Student: A methionine sits on one of this target's strands, with several greasy binder side chains gathered around it. The target is an Lrp/AsnC family transcriptional regulator from Candidatus Bathyarchaeota, with this sequence: MPIAFVLINAEIGSEGEVLQALRDIEGIEEAYSVYGVYDIVAKVKAESMDKLKDIVTWRIRRLNKVRSTLTMIVIEEMQR

The starting design is a 72-residue minibinder: GKTITPSVDDPDATEEEKRARAEALAKFFGEPSGDDVTITFDGDTATFTTPDGSDDDYDAFMELLLEFAAAR

This is the structural model for those sequences.
Amino acid sequence: MPIAFVLINAEIGSEGEVLQALRDIEGIEEAYSVYGVYDIVAKVKAESMDKLKDIVTWRIRRLNKVRSTLTMIVIEEMQR
Amino acid sequence: GKTITPSVDDPDATEEEKRARAEALAKFFGEPSGDDVTITFDGDTATFTTPDGSDDDYDAFMELLLEFAAAR
């Protein structure tokens, strides 16, 4: 199954709200609150690459209190 | 090996700032590696190959990401 990792910054004071909203999205496998340069780290799994991109581009970005994301889509290379 | 392509979405950031974030991530995973991690930077995208490990076990990778995110 395709996997992505997302580093998220939330608006100040909204980190808990964003974390809870993330956990309600289908496909969020894990989500952790972090105290540092980023606020949240999330692991996303989906049935297809198209669904994965839909989650990370639309579902997460459309959360009201998300300021920015850094998305890492994992690609397996069999010959490297 | 696995390739990760970072993508930054920040409507308030310049392209230079976005590139710096992707570059910092790529450098973090390339620099502390005890094994062969190869990083190639092309615009906003960095590609790196992690050591060959379990494809379904991302616990170690998640721990590294948590360390990166907590950096000052």
């Amino acid at each position: 199954m395709p996997i992505a990792f997302v580093l998220i910054n939330a608006e100040i004071g909204s980190e808990g709200e964003v974390l809870q909203a993330l956990r309600d999205i289908e496909g969020i496998e894990e989500a952790y609150s972090v105290y540092g340069v980023y606020d949240i780290v999330a692991k996303v799994k989906a049935e297809s690459m198209d669904k994965l991109k839909d989650i990370v581009t639309w579902r997460i970005r459309r959360l009201n209190k998300v300021r920015s994301t850094l998305t890492m889509i994992v690609i397996e290379e069999m010959q490297r | 090996g696995k390739t990760i392509t970072p993508s930054v979405d920040d409507p308030d950031a310049t392209e230079e700032e976005k590139r710096a974030r992707a570059e910092a991530l790529a450098k973090f995973f390339g620099e502390p590696s005890g094994d062969d991690v190869t990083i190639t930077f092309d615009g906003d995208t960095a590609t790196f190959t992690t050591p060959d490990g379990s494809d379904d076990d991302y616990d170690a990778f998640m721990e590294l990401l948590l360390e990166f995110a907590a950096a000052r």

How do they fit together?

Tutor: That methionine is the target's M72. The binder's first strand pairs with the strand carrying it, while the binder's second helix covers a hydrophobic patch around target F5, L7 and V41. Every structure here is predicted, and every verdict on binding is computed from those structures rather than measured. Each step modifies the incumbent, the best design so far.

Student: The first step is L to M at position 65. In that helix, the binder's leucine touches target F5, V41 and M72. Would this help or hurt the interaction?

Tutor: Hurt, by the prediction, so the starting design stays. Methionine keeps target F5 and M72 but trades V41 for L7, and binder G1 loses its backbone hydrogen bond to target E77. It isn't clear which change matters.

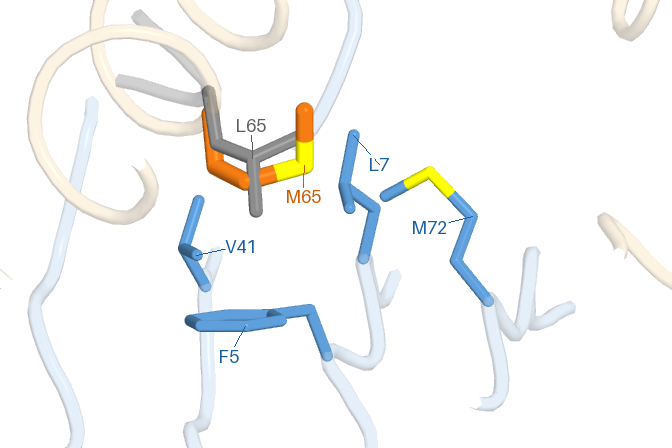
L to M at position 65 beside target F5, L7, V41 and M72, with the old side chain gray, the new one orange and target residues blue. In every panel, a dashed line is a polar contact in that particular model; the description keeps to bonds found in a majority of the models.

Student: Next come G to S at position 1, T to V at 3 and I to L at 4. Binder G1 and T3 make backbone bonds to target E77 and I75 respectively, and I4 rests on target M72 and V74. Is binding preserved?

Tutor: No, predicted binding is reduced, and the set is dropped. Binder V3 keeps its bond and leans on target E77, and L4 keeps the same partners, but S1 only grazes the target. The lost bond at the strand's tip may contribute, though no substitution is isolated.

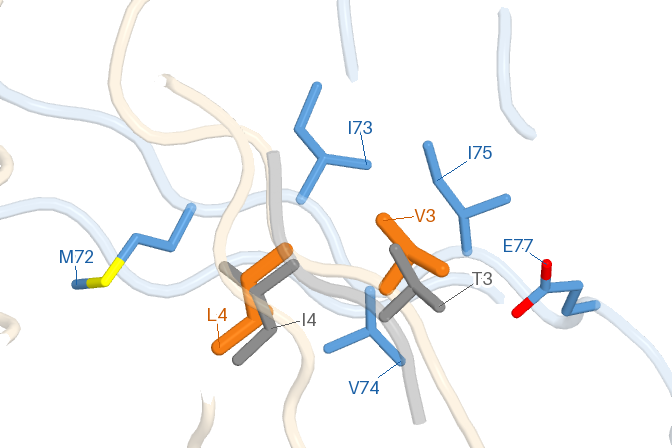
T to V at position 3 and I to L at 4, with target M72, V74, I75 and E77.

Student: Suppose G to S at position 1, T to V at 3 and L to M at 65 come with P to V at 6, where proline only skims target L70, T71 and M72. What's the effect?

Tutor: Positive, as modelled, and all four enter the incumbent. The pose shifts: binder V6 lies against target M72, I73 and V74, S1 and V3 bond to the backbone of target R80 and M78, and M65 touches target F5 and M72. Proline lacks the amide hydrogen used in strand pairing, while valine favors strands. That is a plausible reason, but valine isn't tested alone.

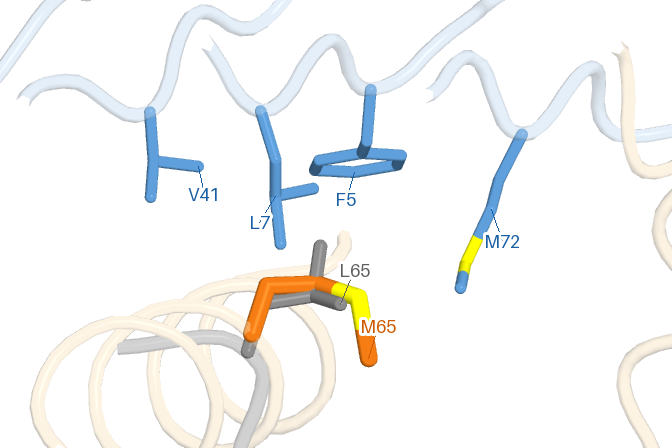
L to M at position 65, with target F5, L7, V41 and M72.

Student: Now L to M at position 25, Y to F at 58, L to F at 66 and A to P at 70. Binder L25 touches target M72, and Y58 covers target I3, F5 and V74 while hydrogen bonding to E77. Binder L66 meets target Y32 and V41, and A70 brushes the target loop around G36. How well does this bind?

Tutor: Probably far less well, so none is kept. In another shifted pose, binder M25 still meets target M72, F58 keeps only target F5, F66 moves to target V34, and P70 has no stable contact. Proline may disturb the helix end, and the larger residue at 66 may fit poorly, but the causes can't be separated.

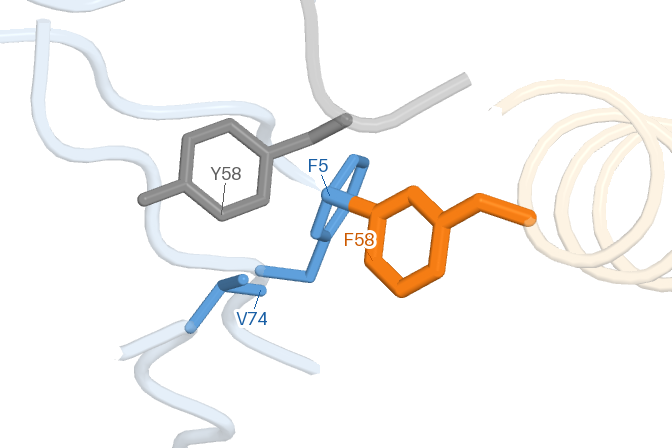
Y to F at position 58 near target F5 and V74, with the old binder laid onto the new pose.

Student: Take V to I at position 6 and A to F at 69. The valine lies on target M72, I73 and V74. The alanine sits against target Y38, with backbone bonds to it and V37. Is that an upgrade?

Tutor: No, a large predicted downgrade, and the incumbent stays. No reliable pose emerges, so there are no new contacts to read. My guess is that a ring lacks room where the backbones come so close, though isoleucine could contribute.

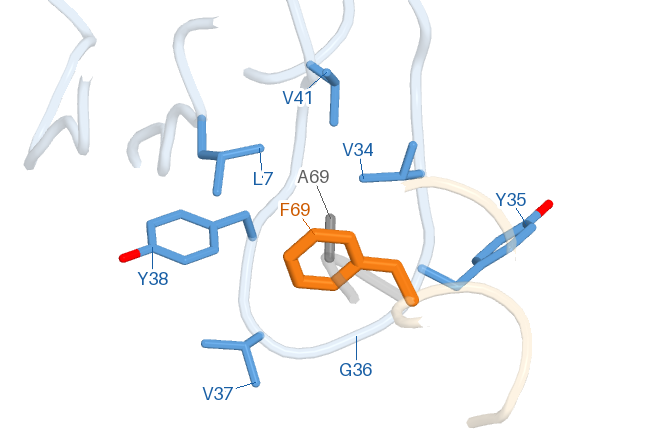
A to F at position 69, with target L7, V34, V37, Y38 and V41.

Student: What about Y to E at position 58 alone? That replaces the ring lying on target I3, F5, V74 and E77. Would it help or hurt?

Tutor: Help, the prediction says, and E58 is carried forward. It still touches target I3 and forms salt bridges with target K43 and K45. The pose shifts too, with binder V3 pairing with target I75. This rim of the hydrophobic patch carries positive charge, which probably suits a carboxylate better than a ring.

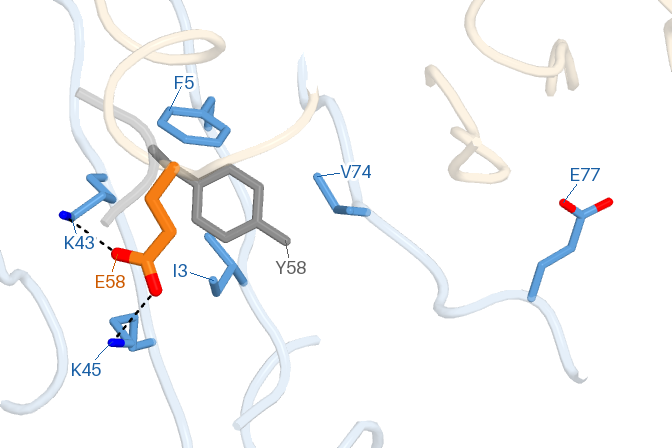
Y to E at position 58, with target I3, F5, K43, K45, V74 and E77.

Student: Then L to Y at position 25 and A to G at 70. The leucine touches target M72, and the alanine skims target Y35, G36 and V37. Is binding preserved?

Tutor: No, it's expected to weaken, so neither stays. Binder Y25 reaches target L70 as well as M72, and G70 skims the same loop. Glycine may loosen the helix, or tyrosine's hydroxyl may be awkward among greasy neighbors; the contacts don't settle it.

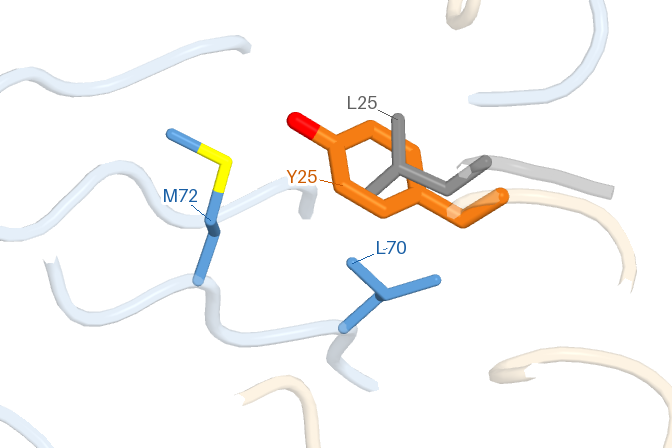
L to Y at position 25, with target L70 and M72.

Student: This step has I to L at position 4, A to S at 70 and A to M at 71. Binder I4 touches target M72, while both alanines only brush the target loop around V37. The effect?

Tutor: Positive, by computation, and all three join the incumbent. Binder L4 spans target M72 and V74, M71 makes a backbone bond to target V37, and S70 remains peripheral. Binder T5 and V6 also settle against target I75 and M72. Both ends of the interface may be better seated, but L4 also appears in an earlier losing set, so the credit goes to the combination.

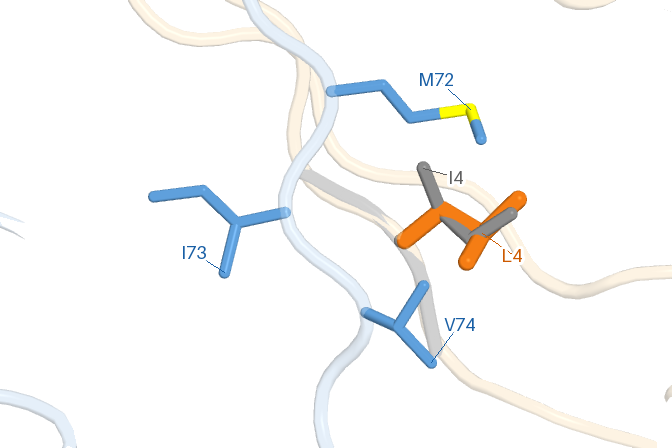
I to L at position 4, with target M72, I73 and V74.

Student: Binder V8 rests on target L70. After V to L at position 8, how well does the design bind?

Tutor: Much less well, according to the prediction, so valine stays. Leucine contacts target M72 instead, and neighboring binder D9 loses both its packing against target R61 and its backbone bond to target T69. The longer side chain seems to unseat this end of the strand.

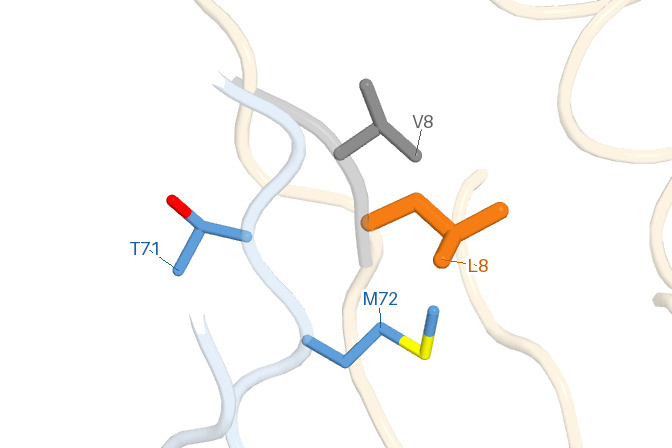
V to L at position 8 near target T71 and M72, with the old binder laid onto the new pose.

Student: And V to I at position 8, with K to I at 2? The valine touches target L70 and the lysine target V74. Is that an upgrade?

Tutor: No, a modelled downgrade, and it is set aside. Each isoleucine keeps its predecessor's partner, yet binder V6, F61 and M62 lose contact with target M72, V74 and K43 respectively. The altered shapes may disturb packing nearby, and either substitution could be responsible.

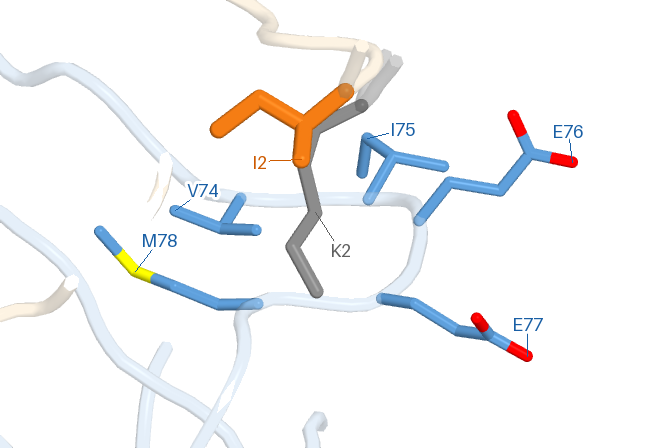
K to I at position 2, with target V74 through M78.

Student: Consider M to Y at position 65 and S to F at 70. The methionine sits on target F5, L7 and M72, and the serine grazes target V34, Y35 and G36. Help or hurt?

Tutor: Hurt, in the model, and the incumbent holds. Binder Y65 packs more widely and hydrogen bonds to the backbone of target F5, L7 and L70, while F70 meets target Y35. But binder A69 and M71 lose their backbone bonds to target Y38 and V37. The added bulk may lift the helix end off that loop.

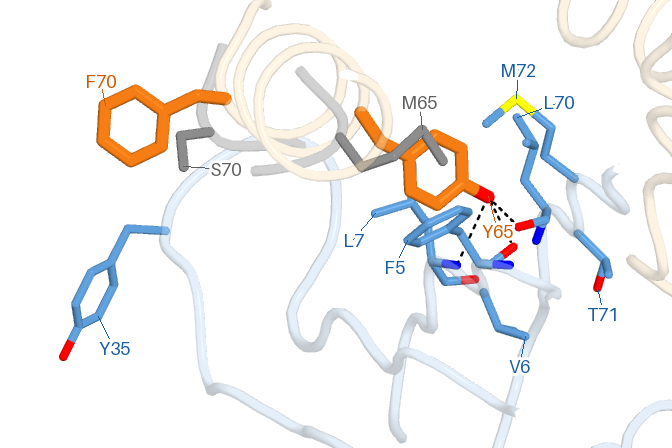
M to Y at position 65 and S to F at 70, with target F5, L7, Y35, L70 and M72.

Student: Binder S7 pairs through its backbone with target T71. Is binding preserved with S to T at position 7?

Tutor: Yes, predicted binding is essentially preserved, and the incumbent keeps serine. Threonine makes the same bond, although binder L25 loses touch with target M72. A backbone contact presumably works with either small side chain.

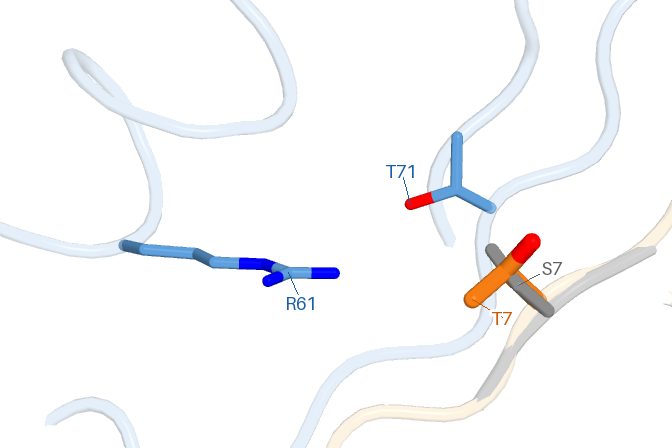
S to T at position 7, with target R61 and T71.

Student: Next are S to L at position 33, which has no lasting target contact, and F to Y at 61, whose ring lies on target F5 and V74. What's the effect?

Tutor: Positive, as predicted from the structure, and both are kept. Binder Y61 has the same partners, L33 still makes no stable contact, and A69 loses its touch on target L7. The contacts don't explain this gain.

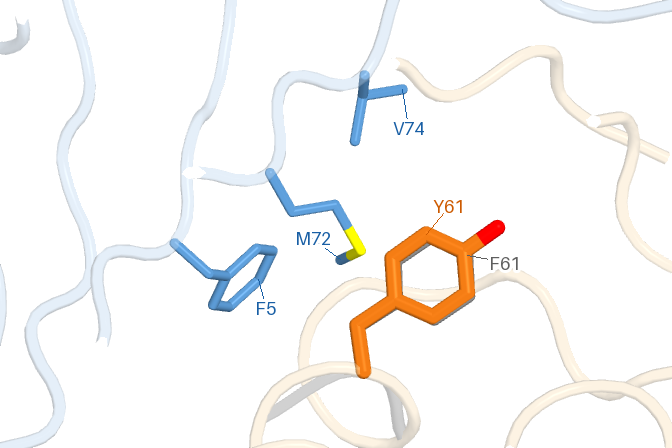
F to Y at position 61, with target F5, M72 and V74.

Student: In the binder's first helix, F29 touches target M72. How well does it bind after F to H at position 29?

Tutor: Probably about as well as before, so F29 remains. Histidine also meets target M72, while binder Y61 gains target M72 and A69 regains target L7. A more polar ring can apparently do the same job here.

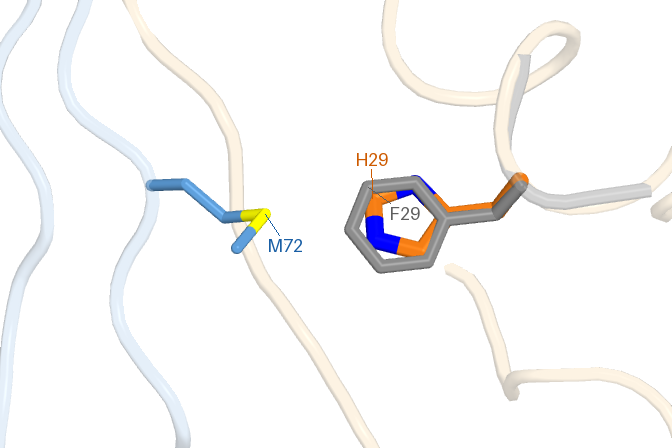
F to H at position 29, with target M72.

Student: Is K to I at position 2 with G to A at 30 an upgrade? The lysine now lies along target V74 and E77, and the glycine has no regular target partner.

Tutor: No, a computed downgrade, and both are dropped. Binder I2 only grazes target V74 and I75, and A30 gains no partner. Binder S1 and V3 lose backbone bonds to target M78 and E76. Lysine may steady the strand's tip beside this acidic stretch, though its effect isn't isolated.

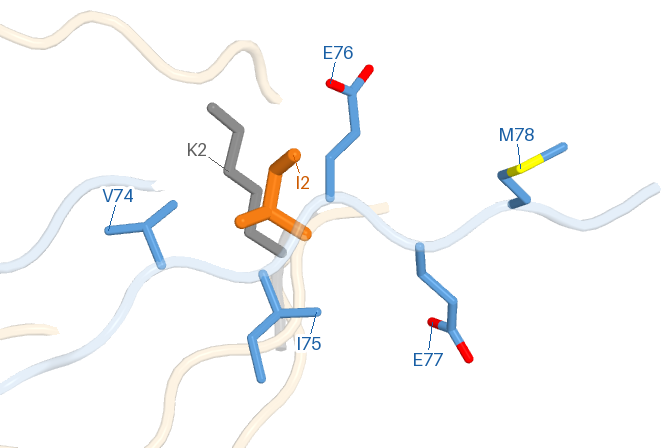
K to I at position 2, beside target V74 through M78.

Student: Now V to I at position 6, T to E at 49, E to K at 58 and L to V at 66. Binder V6 touches target L70 and M72, and T49 brushes target M78. Binder E58 bridges to target K43 and K45, though it lies near target E29, and L66 covers target Y32 and V41. Would these help or hurt?

Tutor: Hurt badly, by the prediction, so nothing changes. Binder I6 keeps its partners, E49 approaches the like charge of target E77, and V66 loses target Y32. Binder K58 pairs with target E76, but the bridges to the lysines are gone. That fits a preference for acid at 58, although the other substitutions may share the blame.

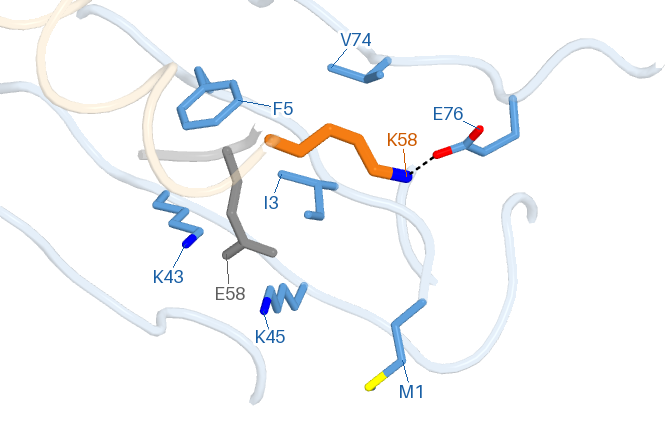
E to K at position 58, with target I3, K43, K45 and E76.

Student: Another step combines K to I at position 2, T to Y at 5, E to R at 23 and F to L at 29. Binder K2 touches target V74 and E77, and T5 bonds to target I73's backbone while resting on I75. Binder E23 has no stable contact, and F29 meets target M72. Is binding preserved?

Tutor: No, it's predicted to fall sharply, and the incumbent stands. Binder Y5 keeps the backbone bond but leans on target I73 instead of I75. Binder I2 and L29 hardly reach the target, R23 finds no partner, and the bonds to target M78 and E76 go again. Poorer packing along the strand is a possible cause.

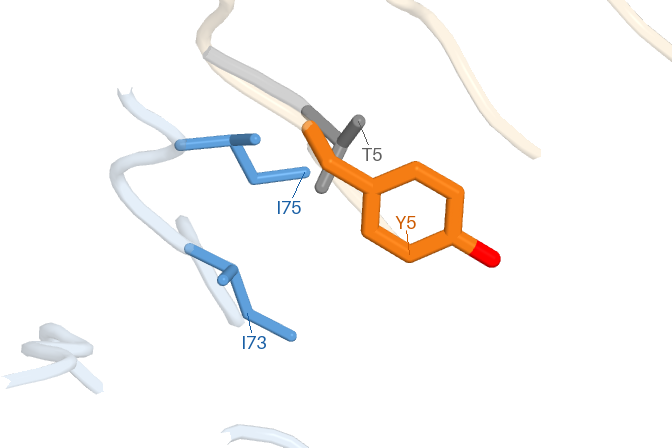
T to Y at position 5, with target I73 and I75.

Student: What of K to I at position 2 with T to R at 5? Again, the lysine lies on target V74 and E77, and the threonine on target I75. In a word?

Tutor: Negative, strongly so in the model, and neither is adopted. Binder R5 retains threonine's contacts but comes near target K53. Binder I2 keeps only target V74, and the same bonds at the tip disappear. Charge repulsion may add to the cost of replacing lysine.

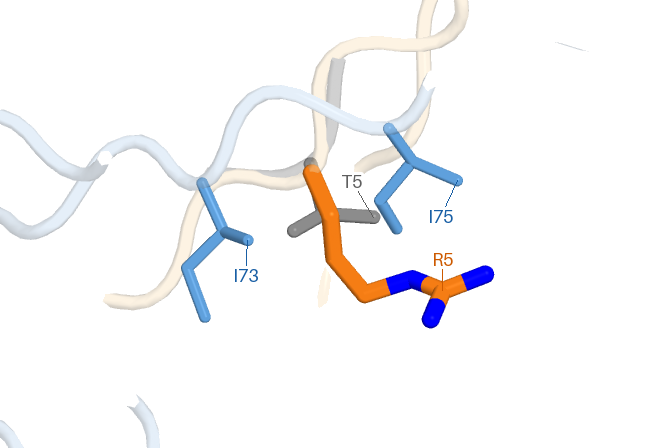
T to R at position 5, with target I73 and I75.

Student: Suppose those two substitutions come with I to L at position 39, a binder loop residue without a steady target partner. How well does that bind?

Tutor: Probably far less well than the incumbent, which stays. Binder L39 has no stable contact either, R5 again sits near target K53, and I2 merely skims the target. The bonds at the tip are lost again, suggesting the same difficulties.

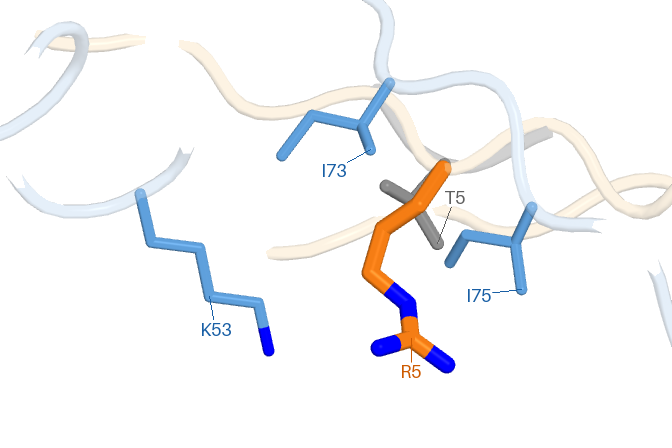
T to R at position 5, with target K53, I73 and I75.

Student: Which design comes out best overall?

Tutor: The incumbent formed when L33 and Y61 come in. It also carries S1, V3, L4, V6, E58, M65, S70 and M71. Its interface is confidently modelled, and it is predicted to bind far better than the start: SKVLTVSVDDPDATEEEKRARAEALAKFFGEPLGDDVTITFDGDTATFTTPDGSDDDEDAYMELMLEFASMR

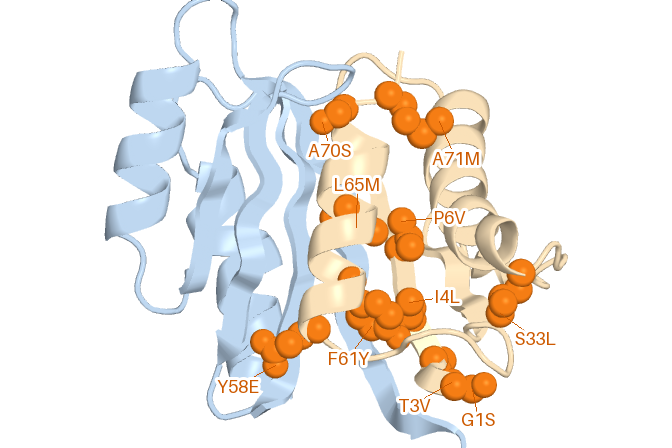
The whole final complex, with the target pale blue, the binder pale orange and side chains that differ from the start as orange spheres.

Student: So what does this target want from a binder?

Tutor: The predictions favor a strand paired along target T69 to M78, with aliphatic side chains at binder positions 4, 6 and 8 over target V74, M72 and L70, and D9 bridging to target R61. Valine is preferred to leucine at 8. Lysine at 2 and threonine at 5 look worth keeping, though that evidence comes from combined substitutions.

On the helix, they favor an acid at 58 facing target K43 and K45, an aromatic at 61, and hydrophobic residues at 62, 65, 66 and 68 covering target F5, L7, Y32 and V41. Binder A69 and M71 hold the target loop at V37 and Y38 through their backbones. Designs with positive charge at 5 or 58, rings at 65, 66 or 69, or proline or glycine at 70 are all predicted to bind less well, always alongside other substitutions, so those are the choices to be wary of.